# Nanobody variants against a bacterial acetolactate synthase small subunit

Target, the acetolactate synthase small subunit: MKHTISALVKNRPGVLAESSTAFHNNSINITSISCGETENMEVSRMVICAEGSDEDIAKVTKDLQAMDFVIKLDDLARKEFVDRELVLIKVDVNKDSMSQIMQIFEVFRADVVGMGQKTITVELSGDQERVEGLIKILHPFGIKSMCRTGMIALKRGDE

Starting nanobody, numbered sequentially along the chain: EVQLVESGGGLVQPGGSLTLSCAASGFSVSDSGMAWYRQAPGKKRELVAGILIDGLTLYADSVKGRFTISRDNAKNSVYLQMNSLRAEDTAVYYCAAWVFSSGPYERERRYWGQGTLVTVSS

This is the structural model for those sequences.
Amino acid sequence: MKHTISALVKNRPGVLAESSTAFHNNSINITSISCGETENMEVSRMVICAEGSDEDIAKVTKDLQAMDFVIKLDDLARKEFVDRELVLIKVDVNKDSMSQIMQIFEVFRADVVGMGQKTITVELSGDQERVEGLIKILHPFGIKSMCRTGMIALKRGDE
Amino acid sequence: EVQLVESGGGLVQPGGSLTLSCAASGFSVSDSGMAWYRQAPGKKRELVAGILIDGLTLYADSVKGRFTISRDNAKNSVYLQMNSLRAEDTAVYYCAAWVFSSGPYERERRYWGQGTLVTVSS
């Protein structure tokens, strides 16, 4: 099961290290993490994506909630949030693949941000499904390198 | 200073041909990826054709077989030969280049020309 955990935390040294201990202690791998200051410079939001059983994730969230720097913690249901991730993908190109690769970029509305000698670098800002979809469809053509920000997310509505 | 100046646009009948030119200054076209984009009214700017540093060319599916991108290093220019033109090819065509800046923050940037209008109408 995939879980999206949103935590408002005090903006102080050690928060990331201490937070990761809860995942380590429950043998849960973090698949992505983002962290940055909010509109209040003393508060940061962490968005942590992890995969595990609902029971194991519940243990992790209980451990996180007990930490003194956690102001608010939510395990967001899939419908509760809007999400985005920015990805840069450097794709191998050649005569045989170029036409197909260009069609993929157009369909996903990926922006060309660099042209090398035998590669093209594209940028996509999108939700999880669009980002994963682009990566999956480009994989057979050869991805030379890729860099992802990790998911950022906010609850839907006025919260 | 990087500049790109397009020319050659105009009014043409369906089935006709035009050649667009992009004169570059402030960098060598032989050292940069170059491309043509177009923007039709109410649509996003889209990549039409490109040429990589090593000369590999690419084309949008909608223009493949009809359009040809080429580069003339002696004239520091890039061209788009457009054949068998259709009404849907009507757009403002933009030259683009990915140029490595030589300033204190050396980085690759995408530069645009001002565009040249192509109208395909009977």
């Amino acid at each position: 099961m995939k879980h999206t955990i949103s935590a408002l935390v005090k903006n102080r040294p050690g928060v990331l290290a201490e937070s990761s201990t809860a995942f380590h202690n429950n043998s849960i791998n973090i698949t992505s993490i983002s962290c940055g200051e909010t509109e209040n410079m003393e508060v940061s939001r962490m968005v942590i994506c992890a995969e595990g059983s609902d029971e194991d994730i519940a243990k992790v969230t209980k451990d996180l909630q007990a930490m003194d720097f956690v102001i608010k913690l939510d395990d967001l249901a899939r419908k509760e949030f809007v999400d985005r991730e920015l990805v840069l993908i450097k794709v191998d190109v050649n005569k045989d693949s170029m036409s197909q690769i260009m069609q993929i970029f157009e369909v996903f509305r990926a922006d060309v941000v660099g042209m090398g000698q035998k590669t093209i670098t594209v940028e996509l800002s999108g939700d999880q499904e669009r980002v994963e979809g682009l990566i999956k469809i480009l994989h057979p053509f050869g991805i030379k390198s890729m860099c992802r920000t990790g998911m950022i997310a906010l609850k839907r509505g006025d919260e | 200073e990087v500049q790109l100046v397009e020319s050659g646009g105009g009014l043409v009948q369906p089935g006709g041909s035009l050649t667009l030119s992009c004169a570059a200054s402030g960098f060598s076209v032989s050292d940069s990826g170059m491309a043509w984009y177009r923007q039709a009214p109410g649509k996003k700017r889209e990549l039409v054709a490109g040429i990589l540093i090593d000369g590999l060319t690419l084309y949008a599916d909608s223009v493949k077989g009809r359009f040809t991108i080429s580069r003339d290093n002696a004239k520091n220019s890039v061209y788009l030969q457009m054949n068998s033109l259709r009404a849907e090819d009507t757009a403002v065509y933009y030259c683009a280049a990915w140029v490595f800046s030589s300033g204190p923050y050396e980085r690759e940037r995408r530069y645009w020309g001002q565009g040249t209008l192509v109208t395909v109408s009977s």

All structures and binding outcomes here are computational predictions, and none has been measured.

## Candidate 1

The first replacement is L to V at position 56, in the binder's CDR2, where leucine rests against target V93, N94, K95 and M98. Predicted affinity is lower than for the starting design, which remains the running best.

The variant has no reliably modelled complex. Valine is hydrophobic but shorter than leucine, so it may fail to reach this patch.

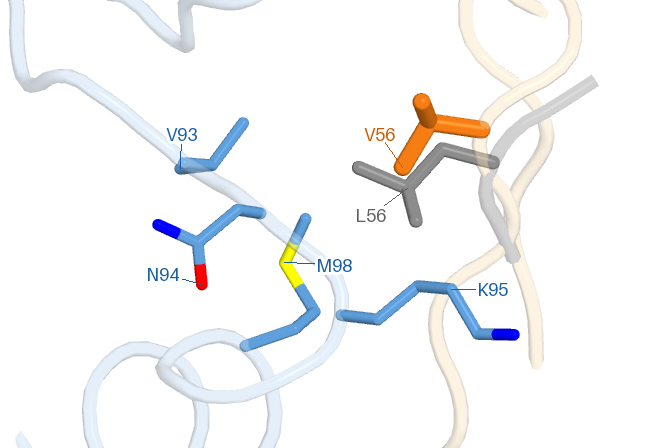
L to V at position 56, with the old side chain in gray, the new one in orange and target V93, N94, K95 and M98 in blue. Each close-up shows one of several predicted models, with close polar atoms joined by dashes; the text follows the consensus of the predictions, so the two can differ.

## Candidate 2

This candidate combines G to W at position 33, in CDR1, with L to T at position 56. G33 grazes target M115, while L56 meets target V93, N94, K95 and M98. The pair is predicted to reduce affinity greatly and is dropped.

The binder cannot be placed with confidence. Tryptophan may crowd the interface, and polar threonine may give up hydrophobic contact, but their effects are not separated here.

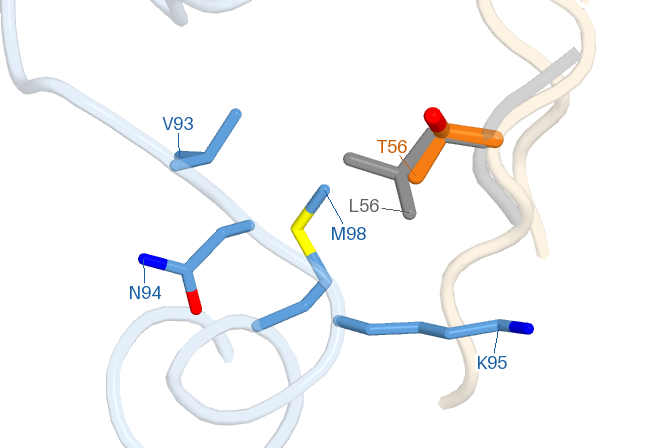
L to T at position 56, laid onto the earlier design's pose beside target V93, N94, K95 and M98.

## Candidate 3

G to I at position 33 changes only the glycine at the edge of target M115. With isoleucine in place, the binder is predicted to fall far below the running best.

No trustworthy pose emerges. Glycine has no side chain, so a branched one may demand space that is unavailable.

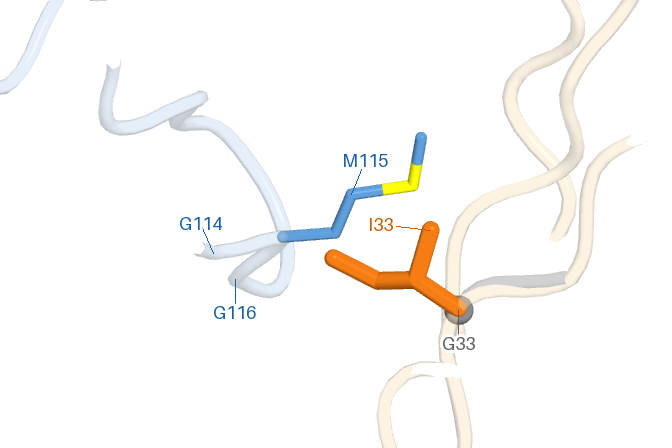
G to I at position 33, laid onto the earlier design's pose near target G114, M115 and G116.

## Candidate 4

D to S at position 54 replaces a CDR2 aspartate that lightly brushes target Q117 and K118. Predicted affinity is higher, and this variant becomes the running best.

Serine lies against Q117 and forms a hydrogen bond to its backbone. A small, neutral side chain may settle against this loop more easily than a carboxylate, which is costly to strip of water.

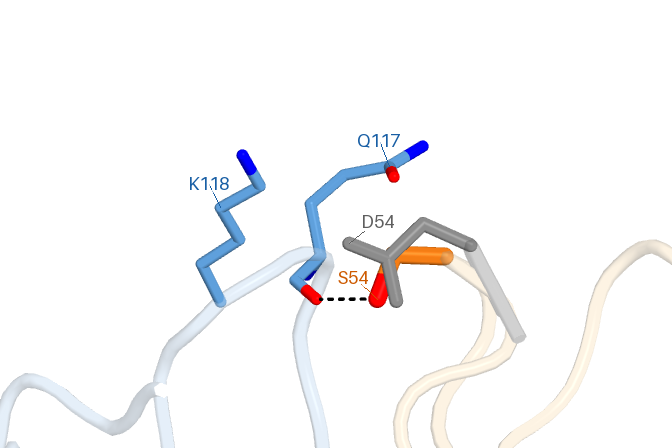
D to S at position 54, beside target Q117 and K118.

## Candidate 5

Next come I to D at position 51 and L to D at position 52, both in CDR2. I51 scarcely reaches target M115, whereas L52 nestles against M115 and I120. The replacements sharply reduce predicted affinity and are not kept.

The modelled pose is too uncertain to interpret. Adjacent negative charges probably suit this hydrophobic surface poorly, though either could dominate the loss.

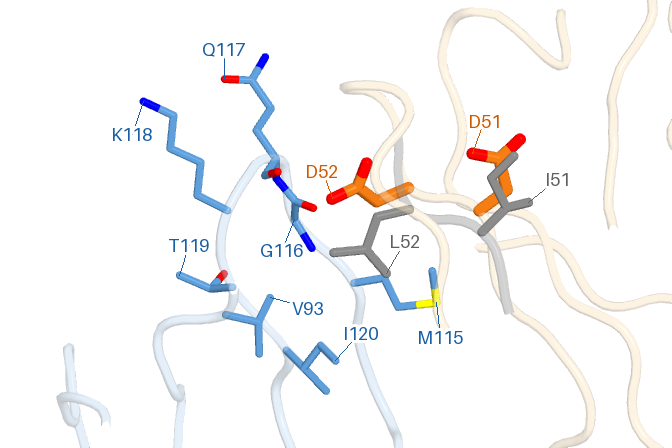
I to D at position 51 and L to D at position 52, with target residues including M115 and I120.

## Candidate 6

L to T at position 56 is paired with L to Y at position 58, also in CDR2. L56 contacts target V93, K95 and M98, and L58 lies on the helical residues M98 and M102. With both in place, the binder is expected to underperform the running best by a wide margin.

New contacts cannot be assigned reliably. Threonine shortens one nonpolar side chain and tyrosine enlarges the other, so both may spoil the fit.

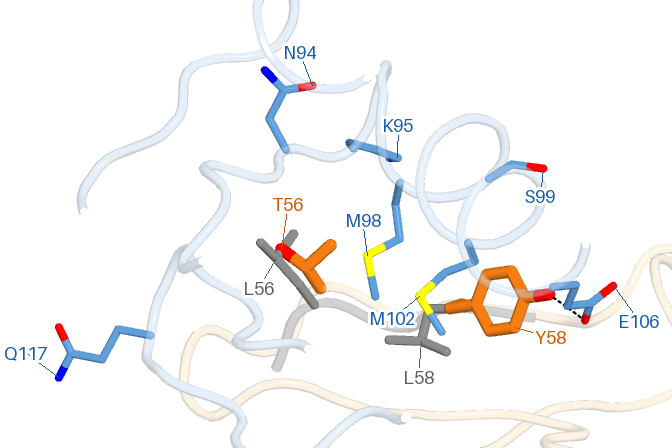
L to T at position 56 and L to Y at position 58, near target K95, M98 and M102.

## Candidate 7

S to Q at position 54 replaces the serine that hydrogen-bonds to the backbone of target Q117. Computed affinity is lower than that of the running best.

Glutamine still touches Q117 but lacks the bond. Its polar amide may be partly shielded from water without gaining a partner.

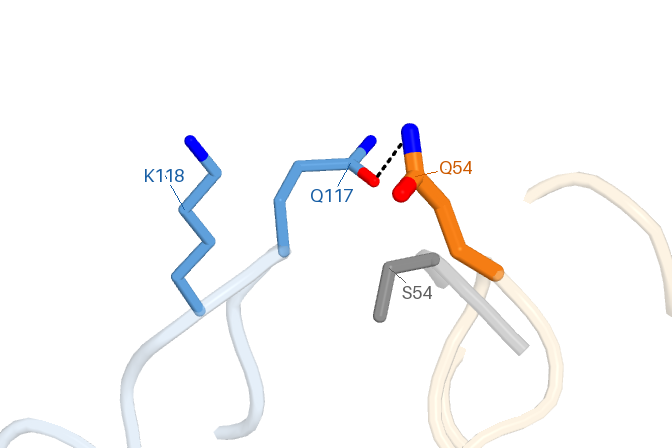
S to Q at position 54, beside target Q117 and K118.

## Candidate 8

S to F at position 54 puts an aromatic ring where serine meets target Q117. The replacement is predicted to reduce affinity severely, so serine stays.

The prediction gives no dependable arrangement of the two proteins. A broad, rigid ring may be hard to accommodate beside this loop.

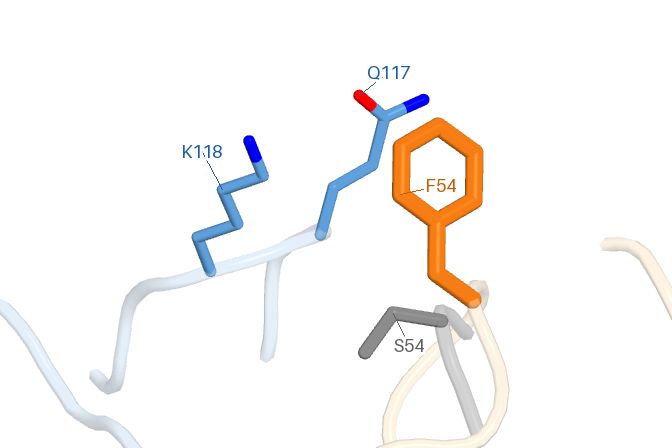
S to F at position 54, beside target Q117 and K118.

## Candidate 9

Here S to Q at position 54 accompanies T to W at position 57. S54 bonds to the target's Q117 backbone, while T57, in CDR2, only skims M98. With these in place, the modelled binder underperforms the running best.

Glutamine again touches Q117 without the bond, and tryptophan remains marginal to M98. Glutamine alone also lowers predicted affinity, so it may account for this result.

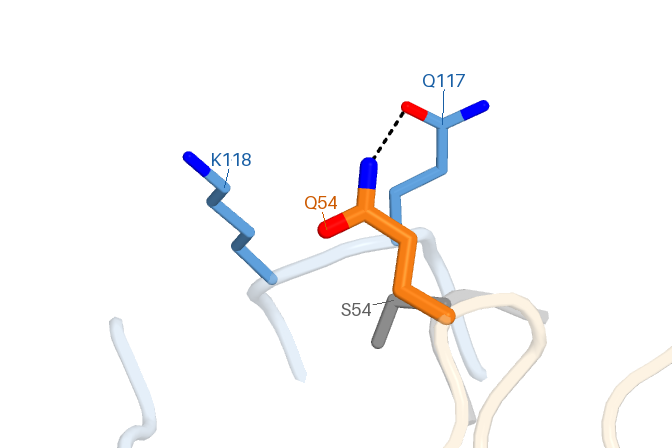
S to Q at position 54 in the paired variant, with target Q117 and K118.

## Candidate 10

W to F at position 98 alters a CDR3 residue that covers target V112, V113, G114 and M115 and hydrogen-bonds to the V112 backbone. Predicted affinity is higher, and F98 joins S54 in the running best.

Phenylalanine loses the bond but covers the same stretch of strand. Binder L47 gains contact with V112, and binder K44 no longer sits near the like-charged target R109. The smaller ring may let the whole nanobody seat more comfortably.

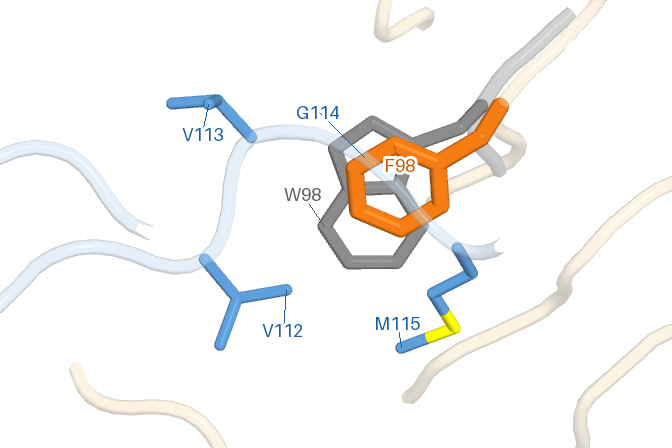
W to F at position 98, against target V112, V113, G114 and M115.

## Candidate 11

This candidate carries L to Y at position 52 and L to Y at position 58. L52 touches target M115, K118 and I120, and L58 touches M98 and M102. Together the replacements greatly reduce predicted affinity and are discarded.

Y52 reaches target V93, M98, M115, G116 and Q117 and hydrogen-bonds to the backbones of G116 and T119, while Y58 keeps only M102. Binder E108 gains contact with target G114. However, binder L47 leaves V112, I53 leaves Q117, and S54 loses its bond to the Q117 backbone. The larger rings seem to make new contacts at the expense of the surrounding fit.

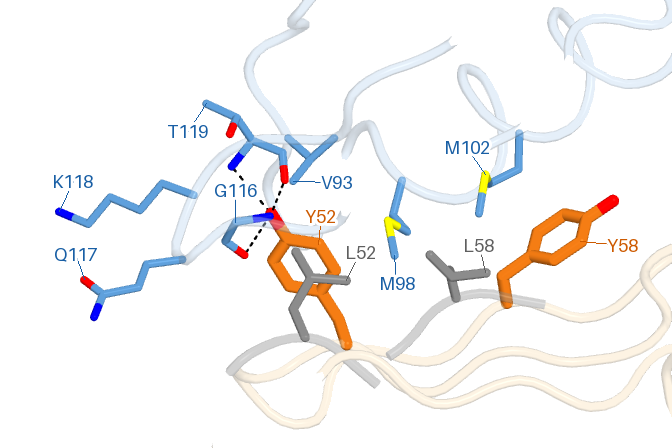
L to Y at positions 52 and 58, with target residues including M98, M102, G116 and T119.

## Candidate 12

I to V at position 53 trims a CDR2 side chain that leans on target Q117. With valine in place, the binder is predicted roughly to match the running best, which keeps isoleucine.

Valine preserves the Q117 contact, although binder L52 loses touch with target I120. Isoleucine's extra carbon seems to contribute little.

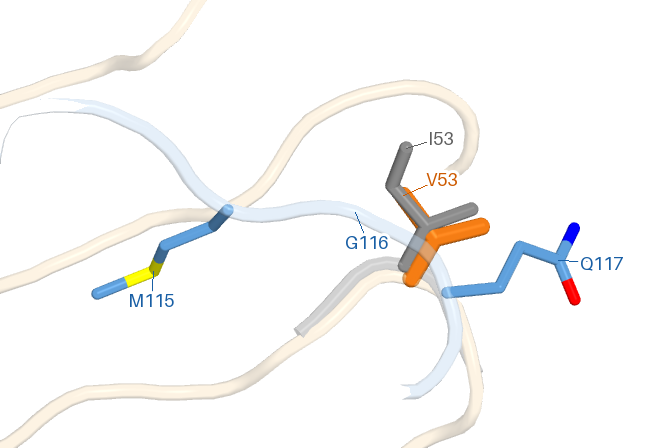
I to V at position 53, near target M115, G116 and Q117.

## Candidate 13

F to I at position 100 and E to K at position 106 both alter the binder's CDR3, at residues with no stable target contact. Predicted affinity is higher, and both enter the running best.

Neither new residue steadily touches the target. Elsewhere, the backbone of binder S54 gains a hydrogen bond to target Q117, and binder E108 meets target G114. Altered loop shape or charge might be responsible, but direct contacts do not explain the gain, and neither replacement can be credited alone.

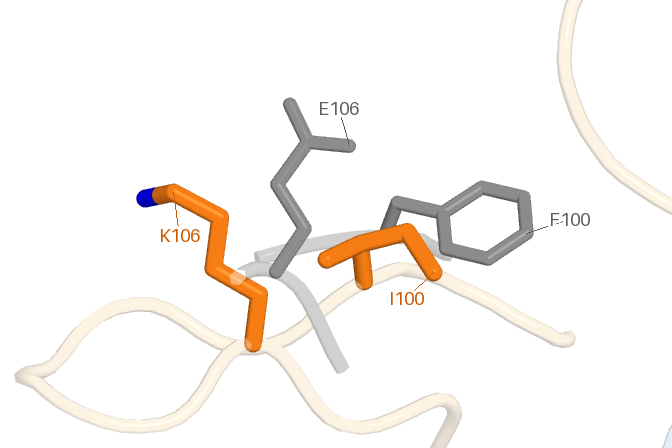
F to I at position 100 and E to K at position 106, with no target residue near enough to draw.

## Candidate 14

I to V at position 53 returns in the updated binder, where isoleucine contacts target G116 and Q117. The replacement is approximately neutral for predicted affinity and is not carried forward.

Valine retains only Q117, and binder L52 loses target K118. The missing contacts apparently matter little.

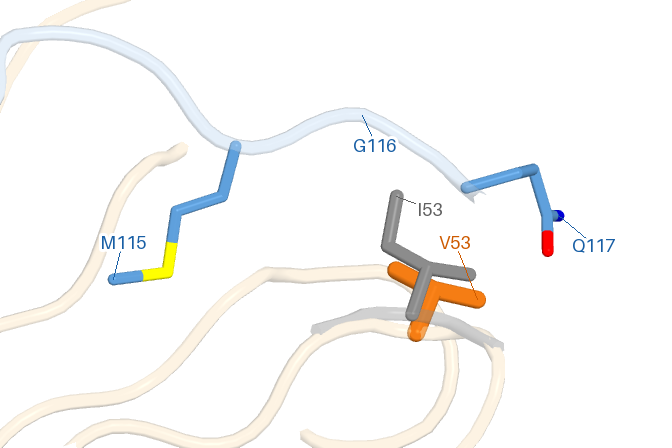
I to V at position 53 in the updated binder, near target M115, G116 and Q117.

## Candidate 15

G to L at position 33 adds a side chain where glycine just reaches target M115. With leucine in place, the binder is predicted to trail the running best by far.

Its placement is unresolved. Leucine branches farther from the backbone than isoleucine yet also fares badly, suggesting a need for space or for glycine's backbone flexibility.

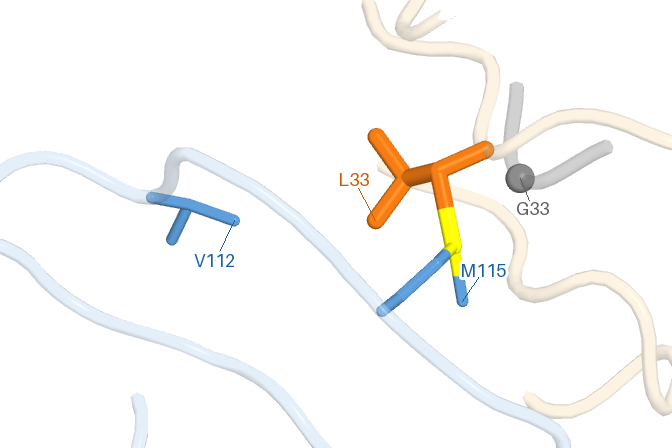
G to L at position 33, near target V112 and M115.

## Candidate 16

S to L at position 54 replaces a serine now hydrogen-bonded to target Q117 through both side chain and backbone. Predicted affinity is similar, and the running best is unchanged.

Leucine touches Q117 without those bonds. Binder L56 gains target M98, while L52 loses K118. Nonpolar contact may offset the lost bonds, so neither small size nor hydrogen bonding alone explains this position.

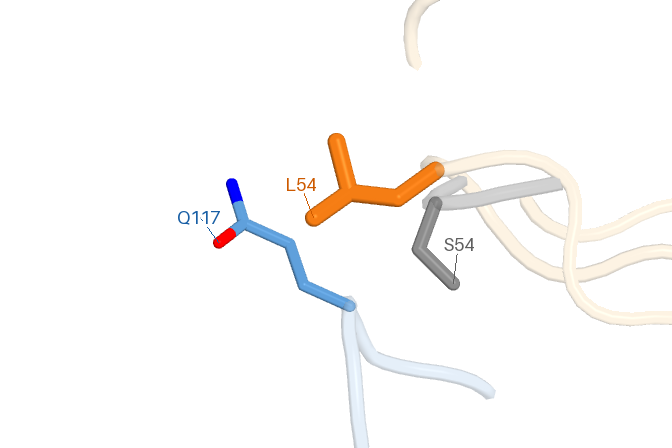
S to L at position 54, beside target Q117.

## The resulting design

The best design overall is candidate 13: EVQLVESGGGLVQPGGSLTLSCAASGFSVSDSGMAWYRQAPGKKRELVAGILISGLTLYADSVKGRFTISRDNAKNSVYLQMNSLRAEDTAVYYCAAFVISSGPYKRERRYWGQGTLVTVSS

It carries D to S at position 54, W to F at position 98, F to I at position 100 and E to K at position 106. Its predicted binding is far better than the starting design's, and its interface is modelled with moderate confidence.

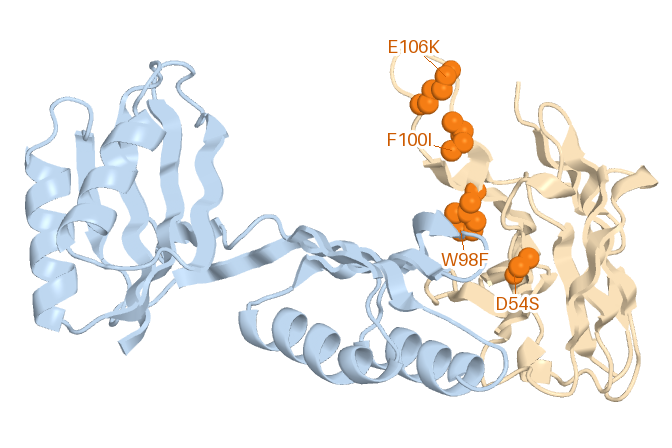
The final complex, with the target in pale blue, the binder in pale orange and side chains that differ from the start as orange spheres.

## What the predictions favor

The predictions favor aliphatic side chains in CDR2: L52 against target M115, K118 and I120, L56 against the V93 to K95 loop, and L58 against M98 and M102. Beside target Q117, position 53 accepts isoleucine or valine, and position 54 serine or leucine.

In CDR3, phenylalanine is preferred to tryptophan at position 98, over the target's V112 to M115 strand, and I100 with K106 is favored as a pair. Untested positions also contribute modelled contacts: binder R110 forms a salt bridge with target D111, L47 meets M102 and V112, and D61, K64 and E108 hydrogen-bond to target Q103, S99 and the M115 backbone, respectively.

The predictions argue against bulk at position 33 and against aspartate, glutamine or phenylalanine at 54. They also disfavor shortening L56, paired aspartates at 51 and 52, and paired tyrosines at 52 and 58.